The target is a universal stress protein from Pelomicrobium sp.

Target sequence: MFQHIFVPIDGSATSQAALETALQLAKEQGAEVRIVHVFKRFVISSGGKLIDLTEAFKQEGEAALVRAKERARAAGVAAATELIDAGGRRISVAIVEEALRWPADLIIMGTHGRHGIEHLLLGSVAEGVARRSPIPVMLIRGR

Starting minibinder: QRFVVDLELEDDDEVFPLQLVIEVPPGGDPDDWRVRFYYRGGQPPPPRYRHPIPRIRRKAHIIVRVLREEFARQ

A model of the two together, with the target as the first chain:
Amino acid sequence: MFQHIFVPIDGSATSQAALETALQLAKEQGAEVRIVHVFKRFVISSGGKLIDLTEAFKQEGEAALVRAKERARAAGVAAATELIDAGGRRISVAIVEEALRWPADLIIMGTHGRHGIEHLLLGSVAEGVARRSPIPVMLIRGR
Amino acid sequence: QRFVVDLELEDDDEVFPLQLVIEVPPGGDPDDWRVRFYYRGGQPPPPRYRHPIPRIRRKAHIIVRVLREEFARQ
Repeated sequence: MFQHIFVPIDGSATSQAALETALQLAKEQGAEVRIVHVFKRFVISSGGKLIDLTEAFKQEGEAALVRAKERARAAGVAAATELIDAGGRRISVAIVEEALRWPADLIIMGTHGRHGIEHLLLGSVAEGVARRSPIPVMLIRGR
Repeated sequence: QRFVVDLELEDDDEVFPLQLVIEVPPGGDPDDWRVRFYYRGGQPPPPRYRHPIPRIRRKAHIIVRVLREEFARQ
């Protein structure tokens, strides 16, 4: 059914659960997987000094992608990884645009995975992707 | 050790002027760190504005690492 599965990750347990679901589905259907991390400029101020954390966050995203590719290899699934600069885009916009460019026929991503009243709450990126995506989006809740 | 930083946190649709407080106990495991967010004036953010905060909370170790490197250069 699905042949091109797009998997955004952010290093969270819910994004890891989404990756595992995507790898299992891809194995069952013979689908290709593209695993991505979207990074964005991040600047803080401390003691009147501006400190740019963008490169540090980018490096952590790169490390997460390396681990994800190793996990896909261990699962026997053909997967490519890509680090995406959001630029001036919202992260959800970047995810949808890059998914469509490949093109993807399914996006699988994590949501916050909370229980109770919070069980119905989506993360802002997941909500934005679901609202914007013209292709199916599978949201994976952690525990 | 206690780190206090100001930031403008961009959610997908909104920008939040926040203060982030990270408390790192002596010799402590990063899992024991306390991470709190405050609006300007010290109020906690309302629940509806908390969507992006868990992503930043999980990255507190990166923030602390970079701040320590900045301090070491001084």

Every structure here is predicted, and every effect rests on a computed score for the interface, with nothing measured.

We begin with L7M, D11S, R58Y and I63V in the binder, a mutant that underperforms the starting design in silico. In the first strand, Met7 trades target Ile44 for Phe42, and Ser11 loses the hydrogen bond to target Ser124. In the helix, Tyr58 replaces a salt bridge to target Asp10 with packing and backbone hydrogen bonds, while Val63 stays marginal. The lost polar contacts may contribute, and the start remains the incumbent.

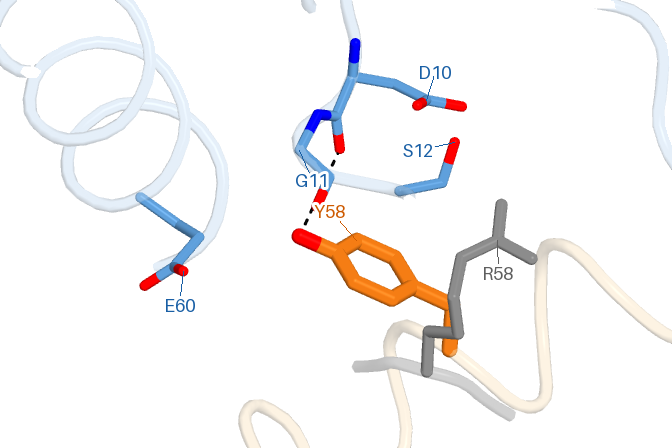
R58Y beside target Asp10, Gly11, Ser12 and Glu60, with the old side chain gray, the new one orange and target residues blue. The close-ups each come from a single predicted structure, whose polar contacts are dashed; some don't hold up in repeat predictions, and the text doesn't count them.

Next come P54A and I62T, both in the helix, and the predicted effect is positive. Thr62 preserves isoleucine's packing against target Ala56, Phe57 and Glu60, and its hydroxyl adds a hydrogen bond to Glu60. Ala54 has no steady contact, but removing proline could steady the helix. Either may help, and both enter the incumbent.

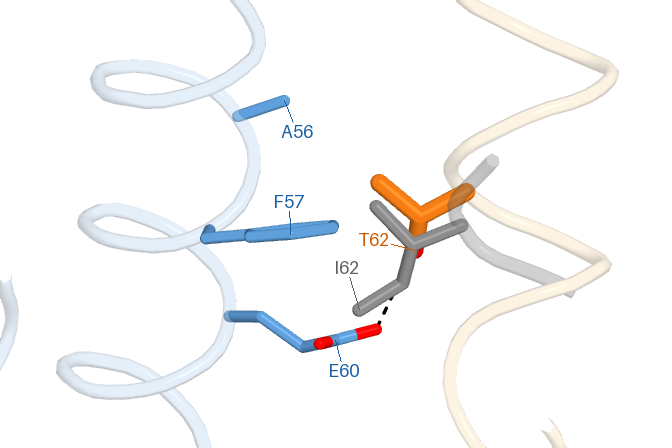
I62T with target Ala56, Phe57 and Glu60.

The mutant with E8R and I56V is inferior by the score. Position 8 has no steady partner before or after, and Val56 still rests on target Phe42. However, binder Asp12 and Asp13 lose salt bridges to target Arg132 and Arg131, respectively. Perhaps the added positive charge is unwelcome near this basic patch.

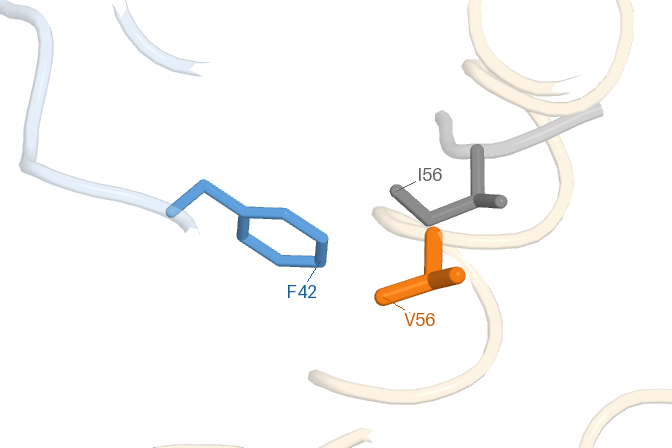
I56V with target Phe42.

Combining D6E, D12G, H51R and R55K is expected to enhance affinity. Glu6 keeps the backbone pairing with target Ser45. In the loop, Gly12 surrenders aspartate's hydrogen bonds to target Ile91 and Ser92 and its salt bridge to Arg132. In the helix, though, Arg51 leaves histidine's contact with target His112 to pack on Ser124, hydrogen-bond to the Leu122 backbone and pair with Glu127. Lys55 also bonds to target Ser124. These gains plausibly outweigh the losses, and all four substitutions carry forward.

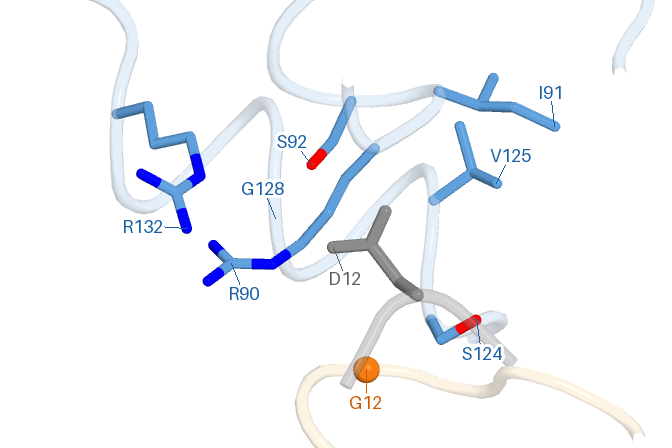
D12G with target Arg90, Ile91, Ser92, Ser124, Val125, Gly128 and Arg132.

Together, V5A, E6D, Y38F and I56A are predicted to be tolerated, with essentially no change. The alanines give up packing on target Ile44 and Phe42, although binder Leu9 now reaches Phe42 and may compensate. Asp6 retains the backbone pairing, and position 38 stays off the interface. We keep the incumbent.

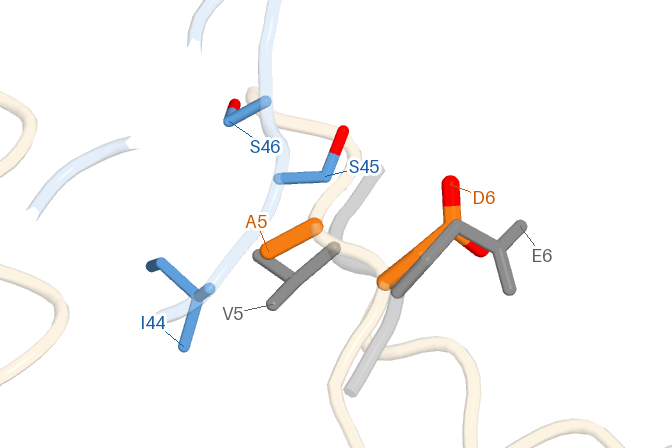
V5A and E6D with target Ile44, Ser45 and Ser46.

Now take L7H, R51K, T62L and L67M, which are predicted to be severely damaging. The model cannot place this binder confidently, so we have no new contacts to read. The changes touch two leucines that lay against target Ile44, along with the polar partners of target Glu127 and Glu60.

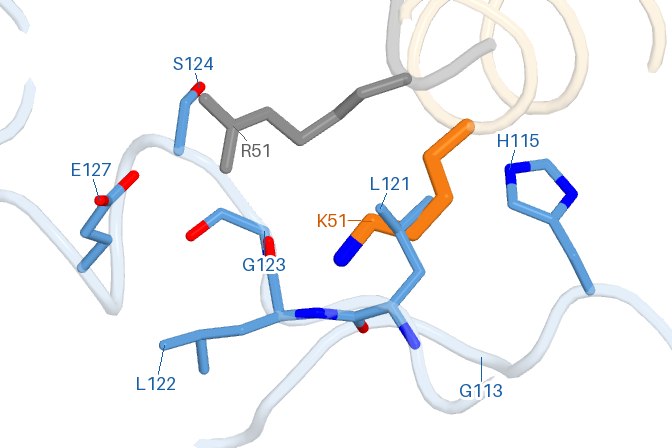
R51K, with the mutant laid onto the earlier design's pose, near target Leu121, Leu122, Ser124 and Glu127.

With L7T and R51A, the predicted effect is strongly negative. Thr7 still meets target Ile44, but Ala51 is too short to replace any of arginine's contacts, and binder Lys55 lets go of target Ser124. Losing the hold on this target loop seems the likelier cause.

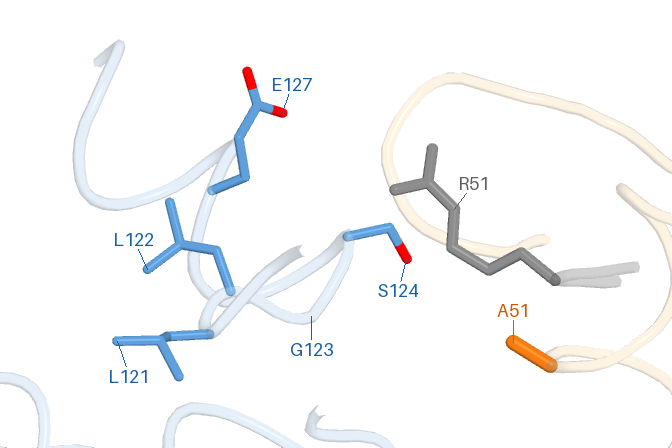
R51A with target Leu121, Leu122, Gly123, Ser124 and Glu127.

A pair of methionines, L7M and I63M, is expected to reduce affinity. Met7 maintains contact with target Ile44, while Met63 shifts from target Phe42 to Leu53. Binder Lys55 again loses its hydrogen bond. Flexible chains may fit this hydrophobic surface less snugly than branched ones.

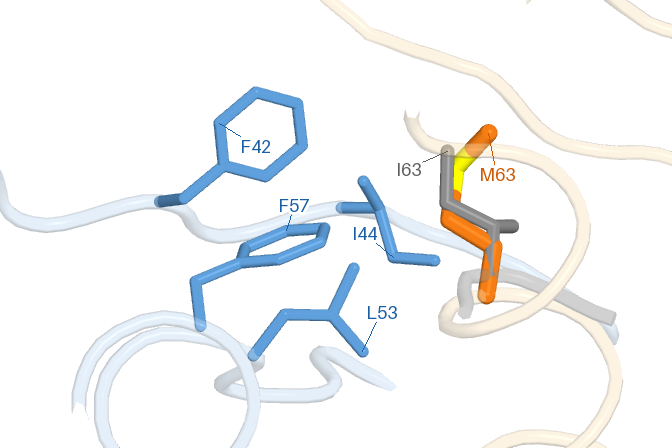
I63M with target Phe42, Ile44, Leu53 and Phe57.

The helix mutant carrying K59Y and F71Y underperforms in silico. Tyr59 lies against target Phe42 and Phe57, as lysine did, but binder Ile63 loses Phe42. Tyr71 exchanges packing on target Ser46, Lys49 and Ile51 for a hydrogen bond to Ser46. This mutant alone cannot tell us which matters.

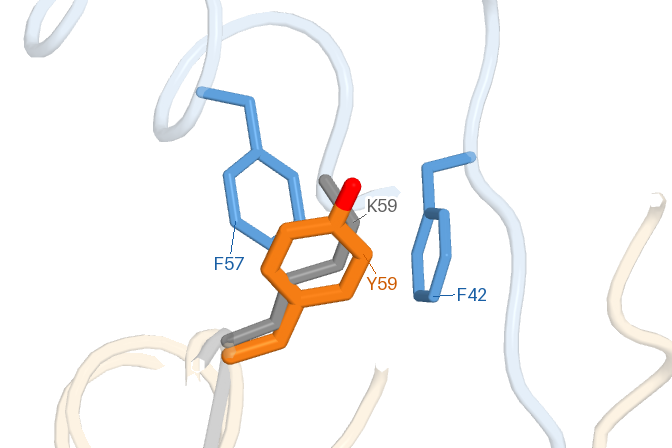
K59Y with target Phe42 and Phe57.

Put V5A, W33S, Y39L and F71Y together and the score is about level, so the incumbent stays. Ala5 only grazes the target strand, and positions 33 and 39 make no steady contact. Tyr71 hydrogen-bonds to target Ser46 and the Gly47 backbone. Tyrosine can evidently be accommodated here, which casts suspicion on K59Y in the previous mutant.

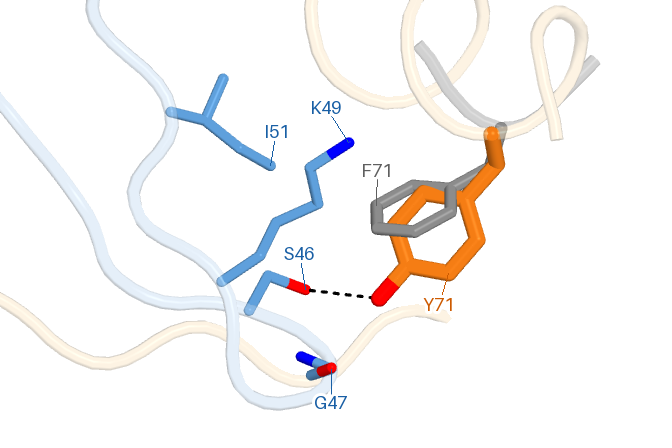
F71Y with target Ser46, Gly47, Lys49 and Ile51.

For R51M with E70Q, the predicted effect is negative. Met51 packs against target His112 and Leu121 but cannot supply arginine's hydrogen bond or salt bridge. Gln70 loses the salt bridge to target Lys49, and neighboring binder Phe71 slips off target Lys49 and Ile51. Both substitutions remove a complementary charge, a reasonable explanation for the decline.

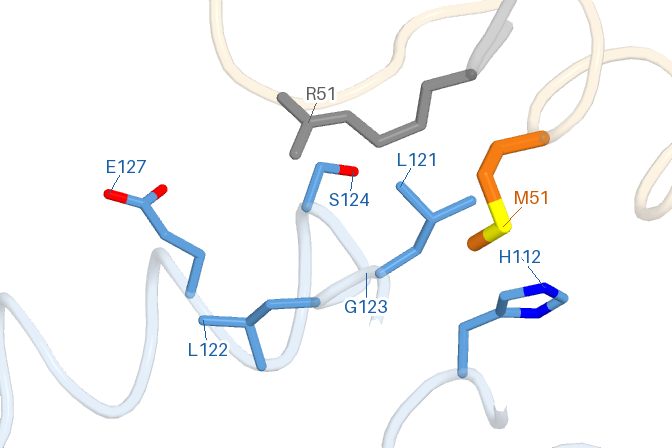
R51M with target His112, Leu121, Leu122, Gly123, Ser124 and Glu127.

The mutant bearing V4K, V5M, E6Y and T62Y is far inferior by the score. No reliable docking emerges. Three substitutions alter the strand that met target Ile44, Ser45 and Ser46, and the fourth puts a large ring where threonine bonded to target Glu60. Disturbed pairing or crowding is possible, but neither is demonstrated.

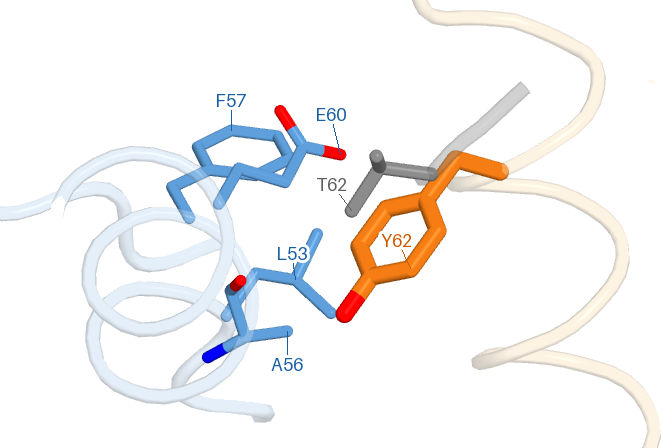
T62Y with target Leu53, Ala56, Phe57 and Glu60.

Introducing V4A and F71D is predicted to be damaging. Ala4 preserves the hydrogen bond to target Ser46, which uses the binder's backbone. Asp71 abandons phenylalanine's packing and finds no salt bridge, even with target Lys49 nearby. The missing ring is the more apparent cost.

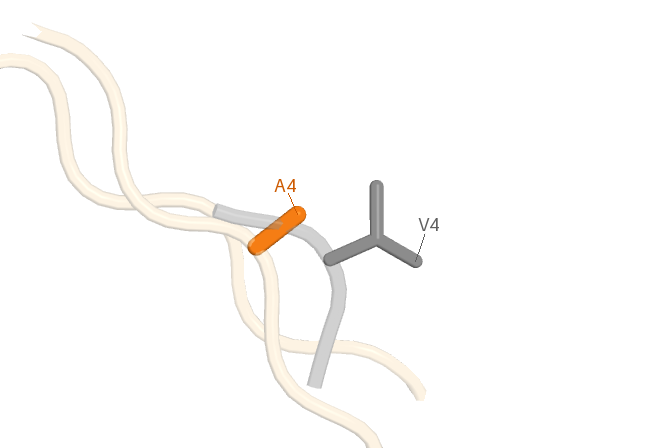
V4A, with no target residue close enough to be drawn.

With Y39L and R58A, the mutant outperforms the incumbent in silico and takes its place. Neither new side chain has a steady target contact. Arg58 had already lost target Asp10 and was only brushing Gly113. Binder Glu70 gains packing on target Lys49, but the contacts do little to explain the improvement.

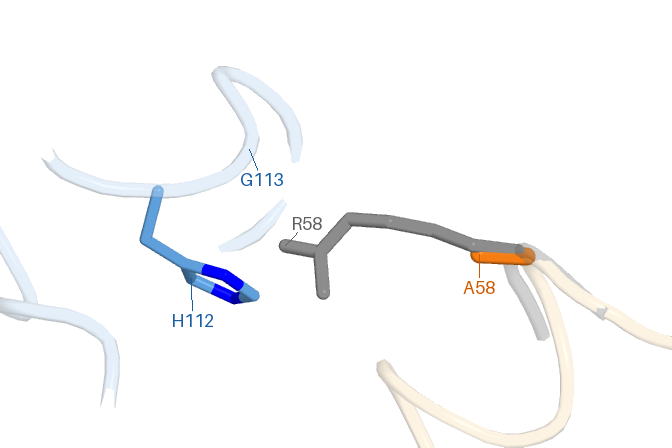
R58A with target His112 and Gly113.

The combination of F3N, R50S, R65N and E70K is expected to reduce affinity sharply. Positions 3, 50 and 65 are peripheral before and after. Lys70 still lies against target Ile51, but the salt bridge is gone and a positive charge now sits near target Lys49. Repulsion is a plausible contributor.

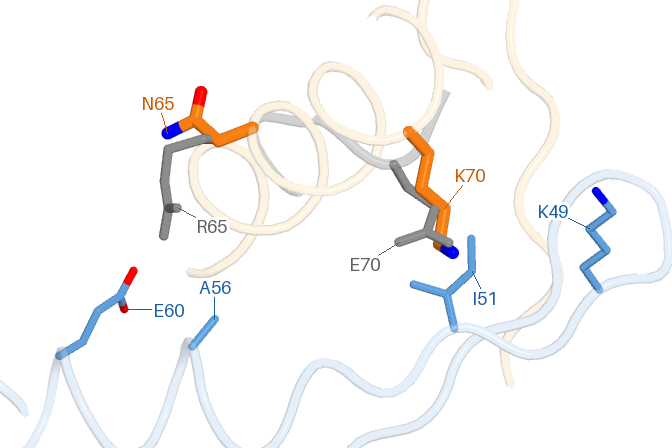
E70K and R65N with target Lys49, Ile51, Ala56 and Glu60.

A mutant with E6D, E10D, G12D and T62I is inferior by the score. Asp6 keeps its strand pairing, Asp10 keeps the salt bridge to target Lys40, and Asp12 recovers hydrogen bonds to target Ile91 and Ser92. But Ile62 cannot hydrogen-bond to target Glu60, and binder Arg51 loses target Glu127. The loop's gains may come at the helix's expense.

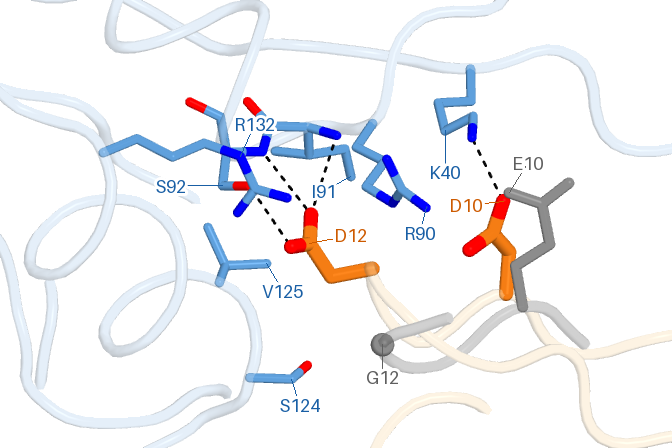
G12D and E10D with target Lys40, Arg90, Ile91, Ser92, Ser124, Val125 and Arg132.

Making V4S, R51H, K59E and F71V gives a strongly negative predicted effect. The binder settles in a different pose, with Ser4 bonding to target Ser45. His51 retains only target Leu121, while Glu59 and Val71 lose their packing altogether. Weakening both ends and the middle of the helix probably lets it shift.

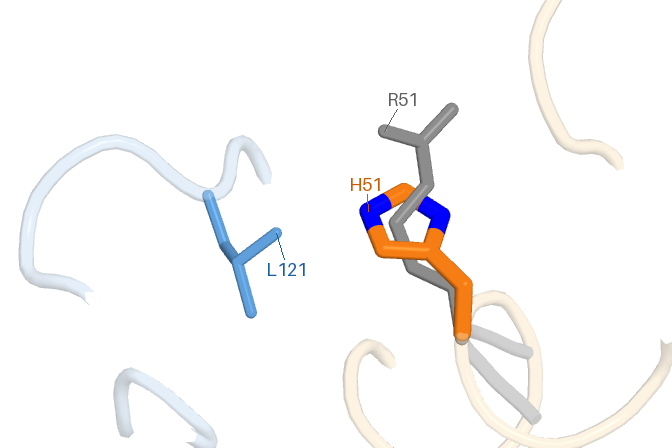
R51H with target Leu121, the old binder laid onto the new pose.

The pairing of L7I and F71I underperforms in silico. Ile7 adds target Phe42 to its contact with Ile44, but Ile71 reaches none of phenylalanine's partners. Hydrophobicity alone seems insufficient at position 71.

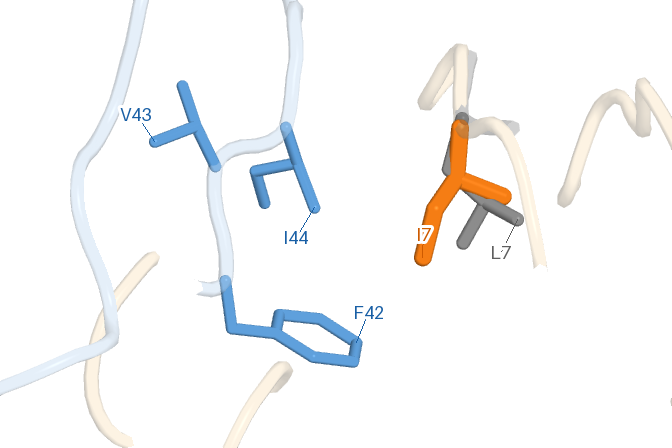
L7I with target Phe42, Val43 and Ile44.

The best design overall therefore carries D6E, D12G, Y39L, H51R, P54A, R55K, R58A and I62T. It is far superior to the start by the score, and its interface is confidently predicted.

Final sequence: QRFVVELELEDGDEVFPLQLVIEVPPGGDPDDWRVRFYLRGGQPPPPRYRRPIAKIRAKAHTIVRVLREEFARQ

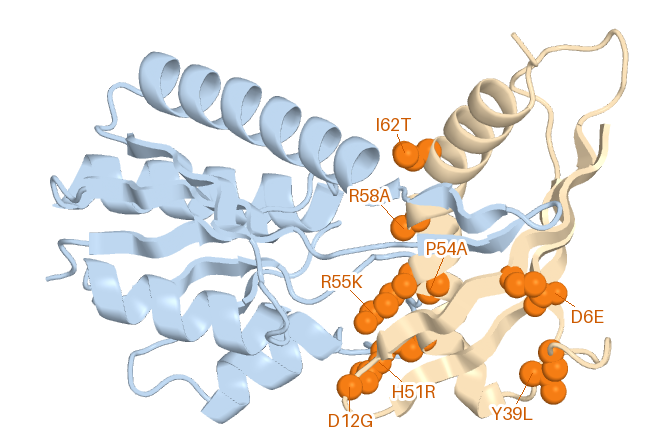
The whole final complex, with the target pale blue, the binder pale orange and side chains that differ from the start as orange spheres.

So what does this target want? The predictions favor a binder strand paired with target Ser45 and Ser46, beside a helix covering the hydrophobic patch of target Phe42, Ile44, Leu53 and Phe57. Binder Leu7, Ile63, Val66, Leu67 and the aliphatic stem of Lys59 provide that packing, while positions 5 and 56 appear more forgiving.

At one end of the helix, they favor Arg51 reaching target Leu122 and Glu127, with Lys55 bonding to target Ser124. In the middle, a small polar Thr62 suits target Glu60. At the other end, they favor an acidic residue at 70 for target Lys49 and an aromatic ring at 71. Binder Glu10 and Asp13 complement target Lys40 and Arg90.

Most of these preferences are inferred from combined substitutions. With that caution, the predictions argue against replacing Arg51, enlarging Thr62, removing or reversing the charge at 70, and dropping the ring at 71.